# Mutating a nanobody against a Paenibacillus WYL domain-containing protein

The target was a WYL domain-containing protein from Paenibacillus, possibly a single domain of it.

Target sequence: MKMSIGQTIEMIYLDKAGKITQRTIEVRGIRDGRIRATCLSTGQPRVFLAANILSWRPVPERQHA

Starting nanobody (numbered sequentially along the chain, like the target): QVQLQESGGGLVQPGGSLRLSCAASGTGSSLDVAGWYRQAPGKERELVASITSDGSTYYAESVEGRFTISRDNVKNTLYLQMNSLKPEDTAMYYCRDFWSKSWGQGTQVTVSS

Predicted structure:
């Protein structure tokens, strides 16, 4: 239910261009409607707007992790 | 696998109305976050409307005020009410479930006199 720092999630995100994307992120910070995260596809840090997260879910733990 | 079936398209005169339906079935078929896209011949598929898990909606500027997206969670069905239709709305309309990245086969909407 609640998003936590350190959690890996999948999300459906509405970007600034109006495109809807699916992303997998590791949550690094949550403050003032902003989510600081590492984007797992690129390894790069990024800030997401909580209001633009259309839906999210936890990533299940993988066997090889 | 999520399977999507669109229906409700057809031929309609300018100013007319149509209601599109998208029935979802299969494993994980919740339409938790879903949308309608359209594609006119020779053009890219474009987002028309979307709805989130909490019921918030988004509309493309070209359809704002004329189209309404809705969802029936009991029937697992997504709807698009299209009012005040224009020839520019002529396209194949597709339902998408964003989590599964599934598309339906499409339903044709043709607006002409």
């Amino acid at each position: 239910m609640k998003m936590s720092i350190g959690q890996t999630i999948e999300m459906i995100y509405l970007d600034k261009a109006g495109k809807i994307t699916q992303r997998t992120i590791e949550v690094r910070g949550i403050r003032d409607g902003r989510i600081r995260a590492t984007c797992l596809s690129t390894g790069q840090p990024r800030v997401f707007l909580a209001a633009n997260i259309l839906s999210w879910r936890p990533v299940p733990e993988r066997q090889h992790a | 696998q999520v399977q999507l079936q669109e229906s409700g398209g057809g031929l309609v005169q300018p100013g007319g109305s149509l209601r599109l339906s998208c029935a979802a079935s299969g494993t994980g078929s919740s339409l938790d976050v879903a949308g309608w896209y359209r594609q006119a011949p020779g053009k890219e598929r474009e987002l028309v409307a979307s709805i989130t898990s909490d019921g918030s909606t988004y509309y493309a500027e070209s359809v704002e005020g004329r189209f309404t997206i809705s969802r029936d969670n009991v029937k697992n069905t997504l709807y698009l009410q299209m009012n005040s239709l224009k020839p520019e709305d002529t396209a194949m309309y597709y339902c998408r479930d964003f989590w599964s990245k599934s598309w339906g086969q499409g339903t044709q909407v043709t607006v002409s006199s």

All structures and binding outcomes here are in silico predictions, drawn from a model's assessment of the interface rather than from measurement.

## Round 1: Y58G

With Y58G, predicted binding came out about equal to that of the parent sequence, which was kept. Tyr58, in the binder's CDR2, had only grazed the target's Gly18. The glycine variant could not be placed reliably, but the result suggested that the aromatic ring had contributed little.

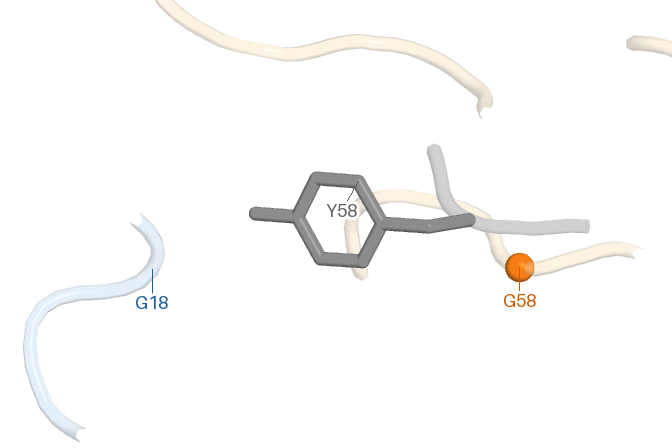
Y58G near the target's Gly18, with the old side chain in gray, the new one in orange and target residues in blue. The close-ups each come from a single predicted structure, whose polar contacts are dashed; some don't hold up in repeat predictions, and the text doesn't count them.

## Round 2: S53G

The S53G variant was set against the parent sequence, and its predicted binding was indistinguishable. The binder's Ser53, in CDR2, had lightly brushed the target's Leu54 and Ser55. Glycine made no consistent contact, and the binder's Val33 lost touch with the target's Ile12. Neither loss seemed costly, and the parent stayed.

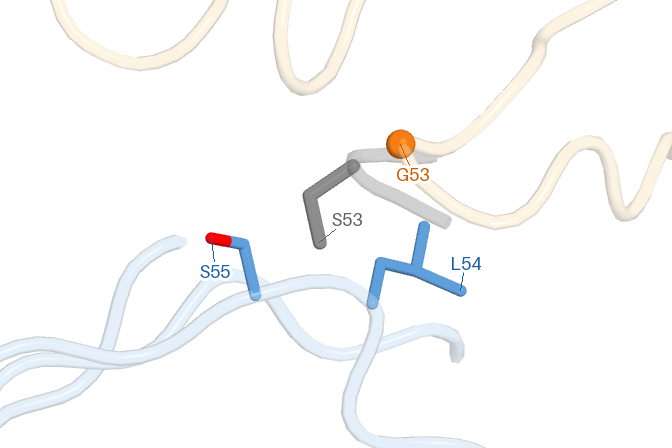
S53G with the target's Leu54 and Ser55.

## Round 3: V33L

Predicted binding with V33L worsened, and the mutation was dropped. Val33, in the binder's CDR1, had rested against the target's Ile12, Leu54 and Ser55, a largely hydrophobic strand surface. Leucine is also hydrophobic but reaches farther, so it may have crowded the site. No dependable structure emerged to confirm this.

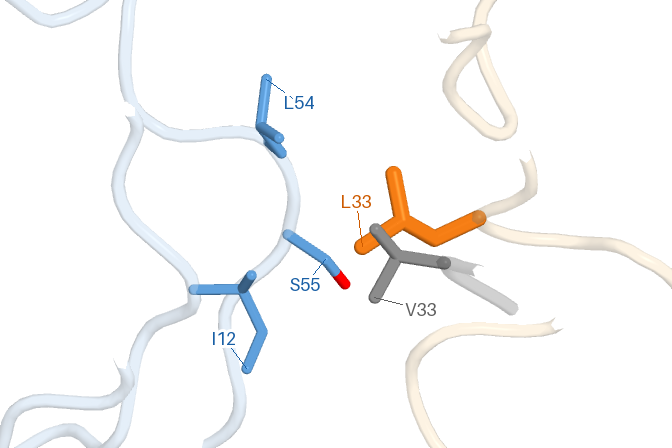
V33L with the target's Ile12, Leu54 and Ser55.

## Round 4: W99Y

It seemed that W99Y left predicted affinity lower, so tryptophan stayed. Trp99, in the binder's CDR3, had lain across the target's Glu10, Met11, Ile12, Gln22, Ser55, Trp56 and Arg57, and had hydrogen-bonded to Ser55. The tyrosine variant's placement was uncertain. Its smaller ring probably could not both cover that surface and reproduce the hydrogen bond.

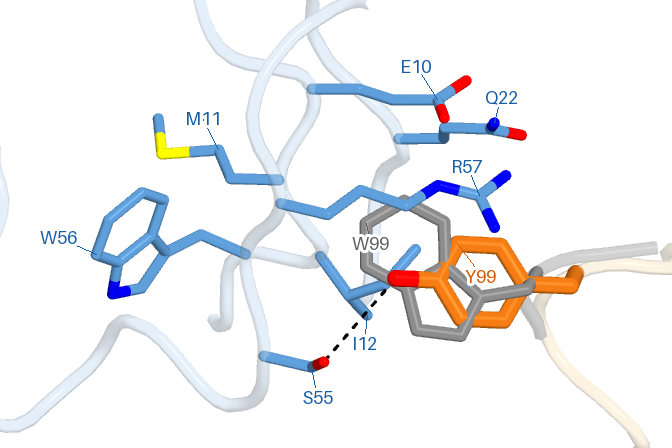
W99Y with the target's Glu10, Met11, Ile12, Gln22, Ser55, Trp56 and Arg57.

## Round 5: D32N

With D32N, computed binding came out level with the parent sequence, which was retained. Asp32, in the binder's CDR1, had formed a hydrogen bond with the target's Ser55. Asparagine has a similar shape without the charge, so the charge appeared unnecessary. The model was too unsure to show whether the bond survived.

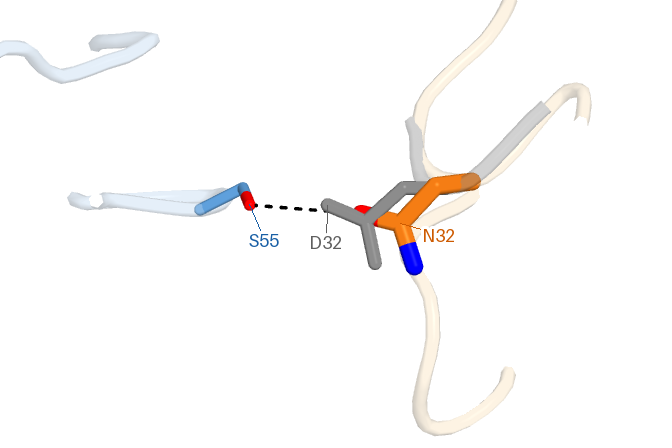
D32N beside the target's Ser55.

## Round 6: V33P

Compared with the parent sequence, the V33P variant was predicted to bind far better, and it became the new parent. The binder's Pro33 met the same target residues as valine had: Ile12, Leu54 and Ser55. Elsewhere, the binder's Phe98 gained contact with the target's Leu54, while the binder's Asp32 lost its hydrogen bond to Ser55.

Proline is compact and restricts the backbone. It may have steadied CDR1 and let the hydrophobic surfaces settle closer together, although the contacts alone did not establish that.

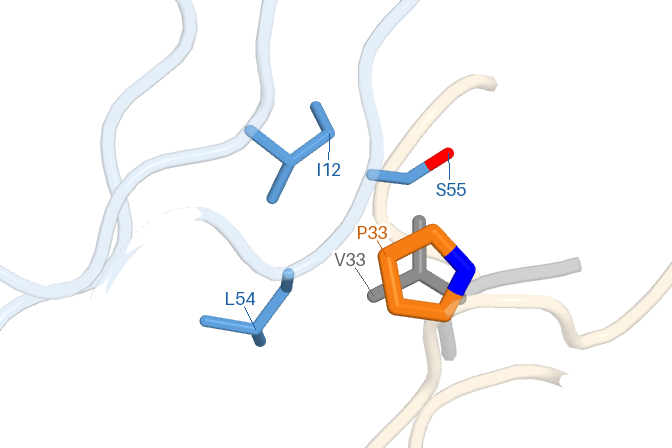
V33P with the target's Ile12, Leu54 and Ser55.

## Round 7: D32N

Predicted binding with D32N held, this time alongside Pro33, and the mutation was not adopted. The binder's Asp32 now only skimmed the target's Ser55, and asparagine found no lasting partner. The binder's Ser53 gained a hydrogen bond to the backbone of the target's Leu54, with no evident net benefit.

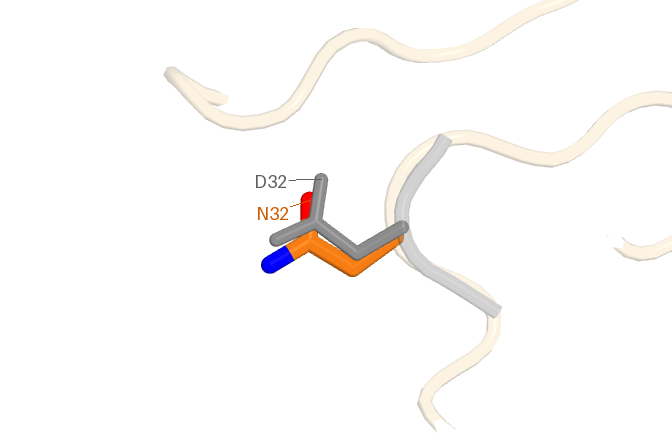
D32N, with no target residue close enough to be drawn.

## Round 8: K101Q

K101Q appeared to leave predicted affinity where it was, and lysine was kept. Lys101, in the binder's CDR3, had leaned against the target's Gln22, whereas glutamine hydrogen-bonded to it. Such a bond may gain little because both amides can otherwise bond to water.

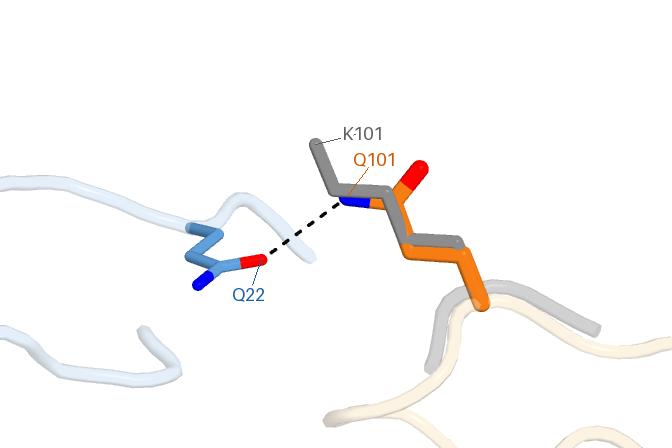
K101Q beside the target's Gln22.

## Round 9: Y58M

With Y58M, modelled binding came out about the same as for the parent sequence, which stayed in place. In this parent, the binder's Tyr58 rested on the target's Leu14. The flexible methionine reached the target's Leu54 instead, apparently trading one hydrophobic contact for another of similar worth.

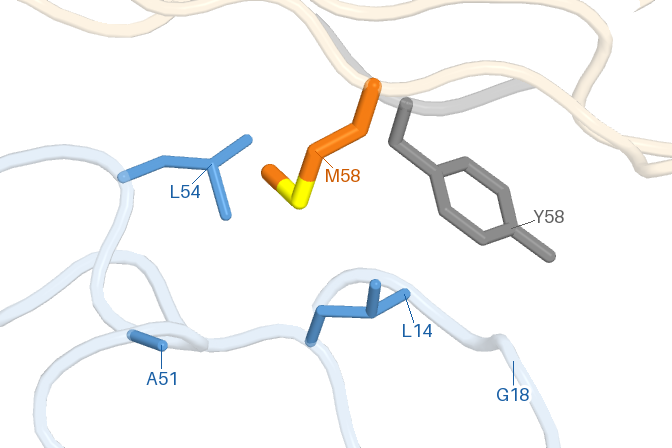
Y58M with the target's Leu14, Gly18, Ala51 and Leu54.

## Round 10: F98K

The F98K variant was weighed against the parent sequence, and its predicted binding proved far inferior. Phe98, in the binder's CDR3, had nestled against the target's Ile12, Ile20 and Leu54. Lysine yielded no trustworthy arrangement of the complex. Replacing a flat ring with a charged chain probably suited this greasy patch poorly, and phenylalanine was kept.

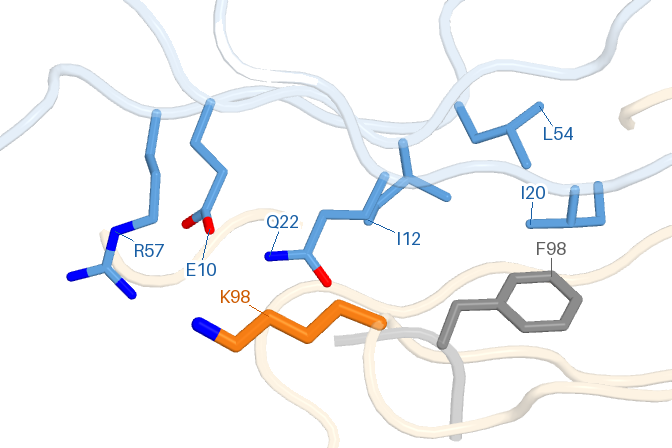
F98K with the target's Glu10, Ile12, Ile20, Gln22, Leu54 and Arg57.

## Round 11: Y58F

Computed binding with Y58F held steady, and the parent sequence was unchanged. Phenylalanine at binder position 58 lay against the target's Leu14 just as tyrosine had. The two differ only by a hydroxyl, which therefore seemed dispensable.

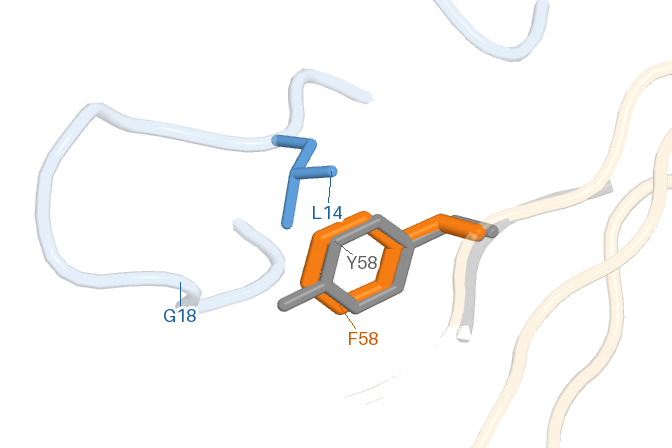
Y58F with the target's Leu14 and Gly18.

## Round 12: Y58N

It seemed that Y58N left predicted affinity unchanged, so it was not carried forward. The binder's Asn58 still touched the target's Leu14, despite being smaller and more polar than tyrosine. That contact apparently did not require an aromatic ring.

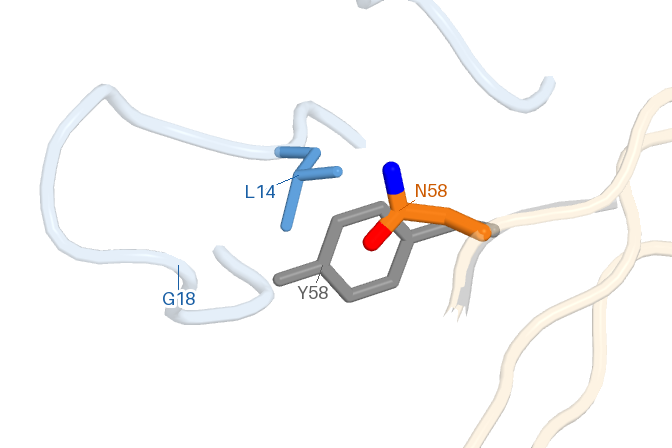
Y58N with the target's Leu14 and Gly18.

## Round 13: T52S

With T52S, predicted binding came out stronger than for the parent sequence, and this variant became the parent. Thr52, in the binder's CDR2, had sat against the target's Leu54, and serine kept that contact. The binder's neighbouring Ser53 gained a hydrogen bond to the Leu54 backbone.

Removing threonine's methyl group may have let the loop fit more closely against the target strand. The same kind of bond had appeared without benefit in round 7, however, so it was probably not the whole explanation.

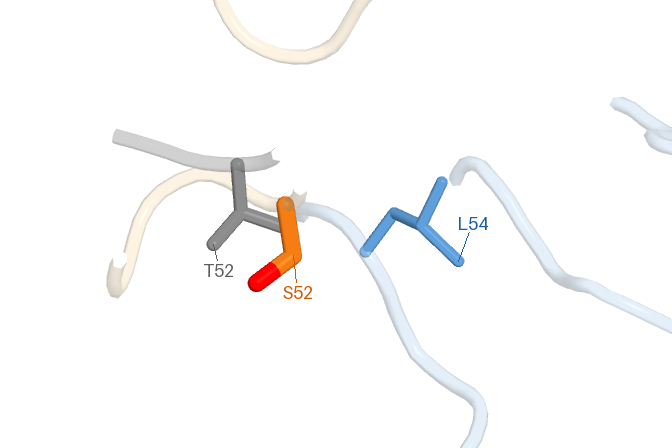
T52S beside the target's Leu54.

## Round 14: S52M

Set against the new parent sequence, the S52M variant showed far inferior predicted binding and was discarded. The binder's Ser52 had fitted beside the target's Leu54, while the methionine variant could not be positioned with confidence. Methionine would normally suit a leucine neighbour, so lack of room was the likelier problem.

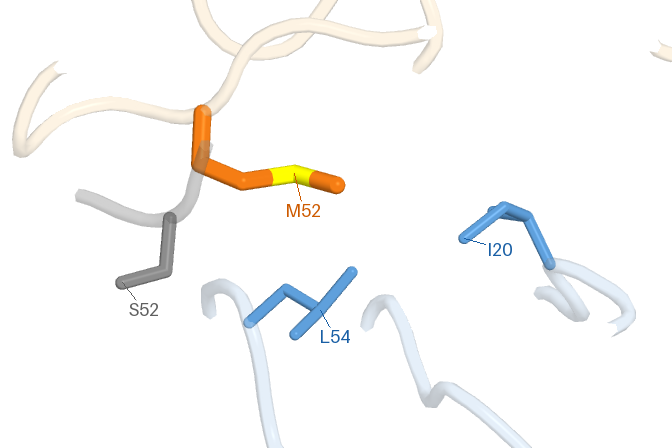
S52M with the target's Ile20 and Leu54.

## Round 15: W99E

Predicted binding with W99E worsened sharply, and the mutation was rejected. The binder's Trp99 had spanned the target's Glu10 to Ile12, Gln22 and Ser55 to Arg57, with a hydrogen bond to Ser55. Glutamate held no stable contact, and the nanobody took up a different position on the target. As with tyrosine, the loss suggested that the broad indole ring anchored the complex.

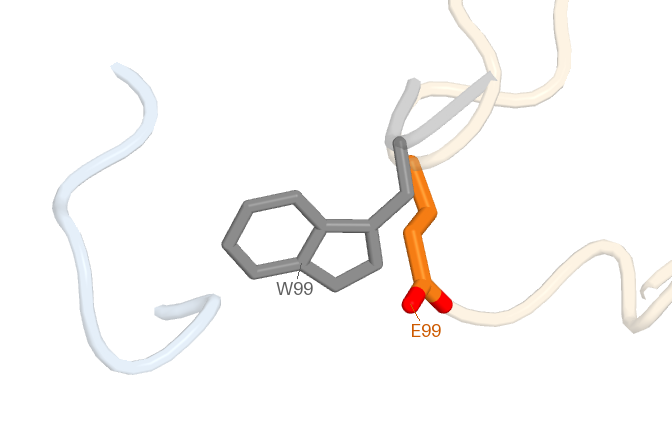
W99E with the old binder laid onto the new pose, and no target residue close enough to be drawn.

## Round 16: P33L

P33L appeared to leave predicted affinity far lower, so proline remained. The binder's Pro33 had been tucked against the target's Ile12, Leu54 and Ser55, and the leucine variant gave no reliable structure. Leucine had now fared worse than both valine and proline, which pointed to a tight site, with lost loop rigidity a possible further cost.

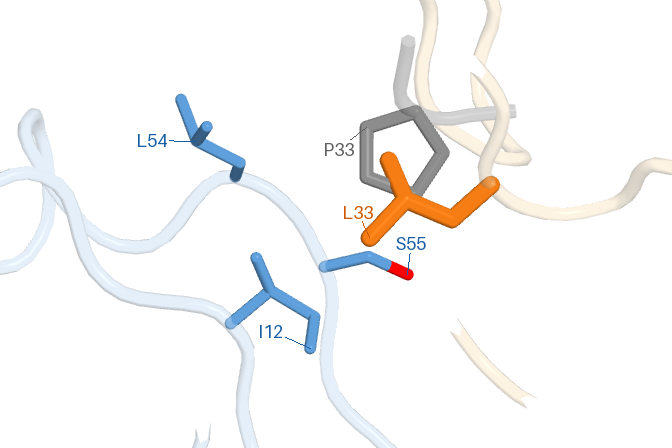
P33L with the target's Ile12, Leu54 and Ser55.

## Round 17: Y58K

With Y58K, computed binding came out on a par with the parent sequence, which was kept. The binder's Lys58 preserved tyrosine's contact with the target's Leu14, reached its Asn52 and hydrogen-bonded to the backbone of its Ala51. The binder's Ser53 also settled against the target's Ser55. These additions brought no clear gain, perhaps because immobilising a flexible, well-hydrated lysine carries its own cost.

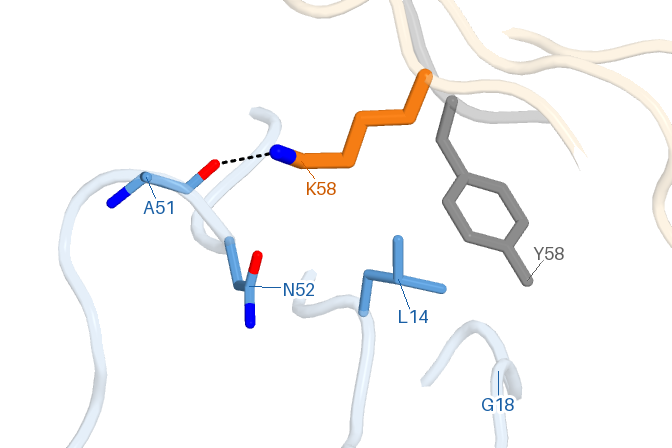
Y58K with the target's Leu14, Gly18, Ala51 and Asn52.

## Round 18: S52L

The S52L variant was compared with the parent sequence, and its predicted binding was far poorer, so serine stayed. The binder's Ser52 had adjoined the target's Leu54, but where the leucine variant sat was unresolved. With serine ahead of threonine, and methionine and leucine far behind, this position seemed to favor a small side chain, possibly helped by a hydroxyl.

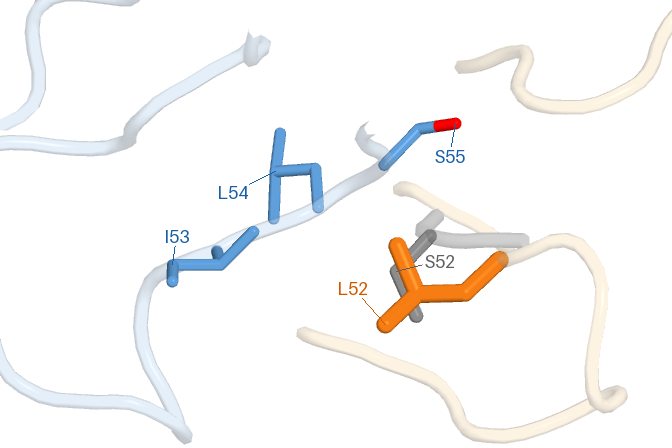
S52L with the target's Ile53, Leu54 and Ser55.

## Round 19: Y58N

Predicted binding with Y58N held, now in the presence of Ser52, and the parent sequence stood. Asparagine again maintained the contact that the binder's Tyr58 had made with the target's Leu14. No replacement at this position had clearly changed the outcome, suggesting that it contributed little to binding.

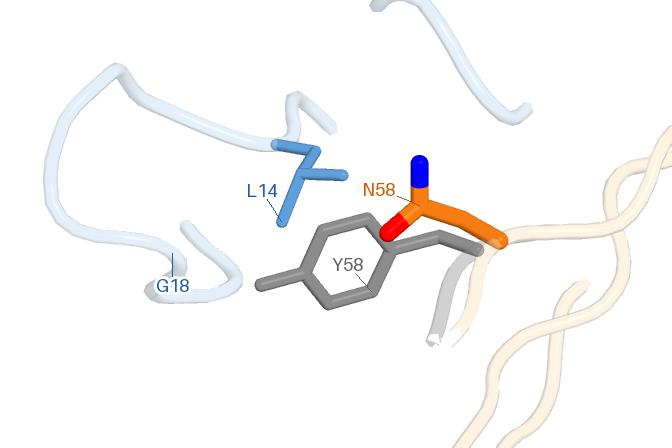
Y58N with the target's Leu14 and Gly18.

## The resulting design

The best design carried V33P+T52S and was predicted to bind far better than the starting nanobody. Confidence in its modelled interface was moderate.

Final sequence: QVQLQESGGGLVQPGGSLRLSCAASGTGSSLDPAGWYRQAPGKERELVASISSDGSTYYAESVEGRFTISRDNVKNTLYLQMNSLKPEDTAMYYCRDFWSKSWGQGTQVTVSS

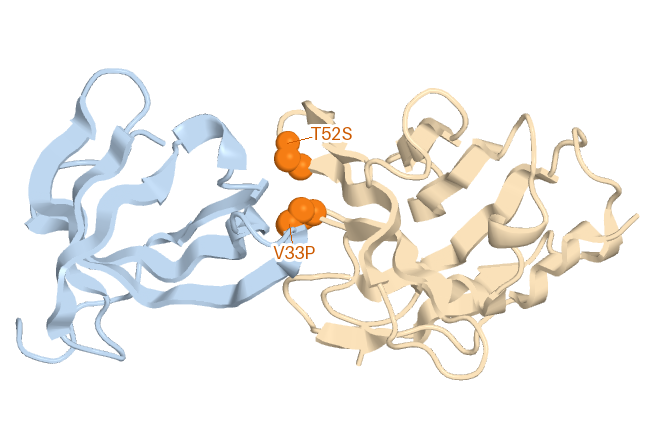
The whole final complex, with the target in pale blue, the binder in pale orange and the side chains that differ from the start as orange spheres.

## What the predictions favored

The target offered a strand surface centred on its hydrophobic Ile12, Ile20 and Leu54, with Ser55 as a hydrogen-bonding partner. The predictions favored large aromatics in the binder's CDR3: Phe98 over that hydrophobic patch, and Trp99 across the adjoining surface, bonded to Ser55. The binder's framework Leu47 also met the target's Ile20 but was never varied.

Beside the target's Leu54, the predictions favored compact binder residues, with proline at 33 and serine at 52. In the final model, the binder's Ser53 hydrogen-bonded to the target's Leu54 backbone and Ser55, although its side chain had been dispensable in the starting design. Binder positions 32, 58 and 101 tolerated every replacement tried, and extra hydrogen bonds from 58 or 101 earned no predicted gain.

The changes to avoid, according to the predictions, were longer side chains at binder positions 33 and 52, a charged residue in place of Phe98 or Trp99, and even the smaller aromatic tyrosine at 99.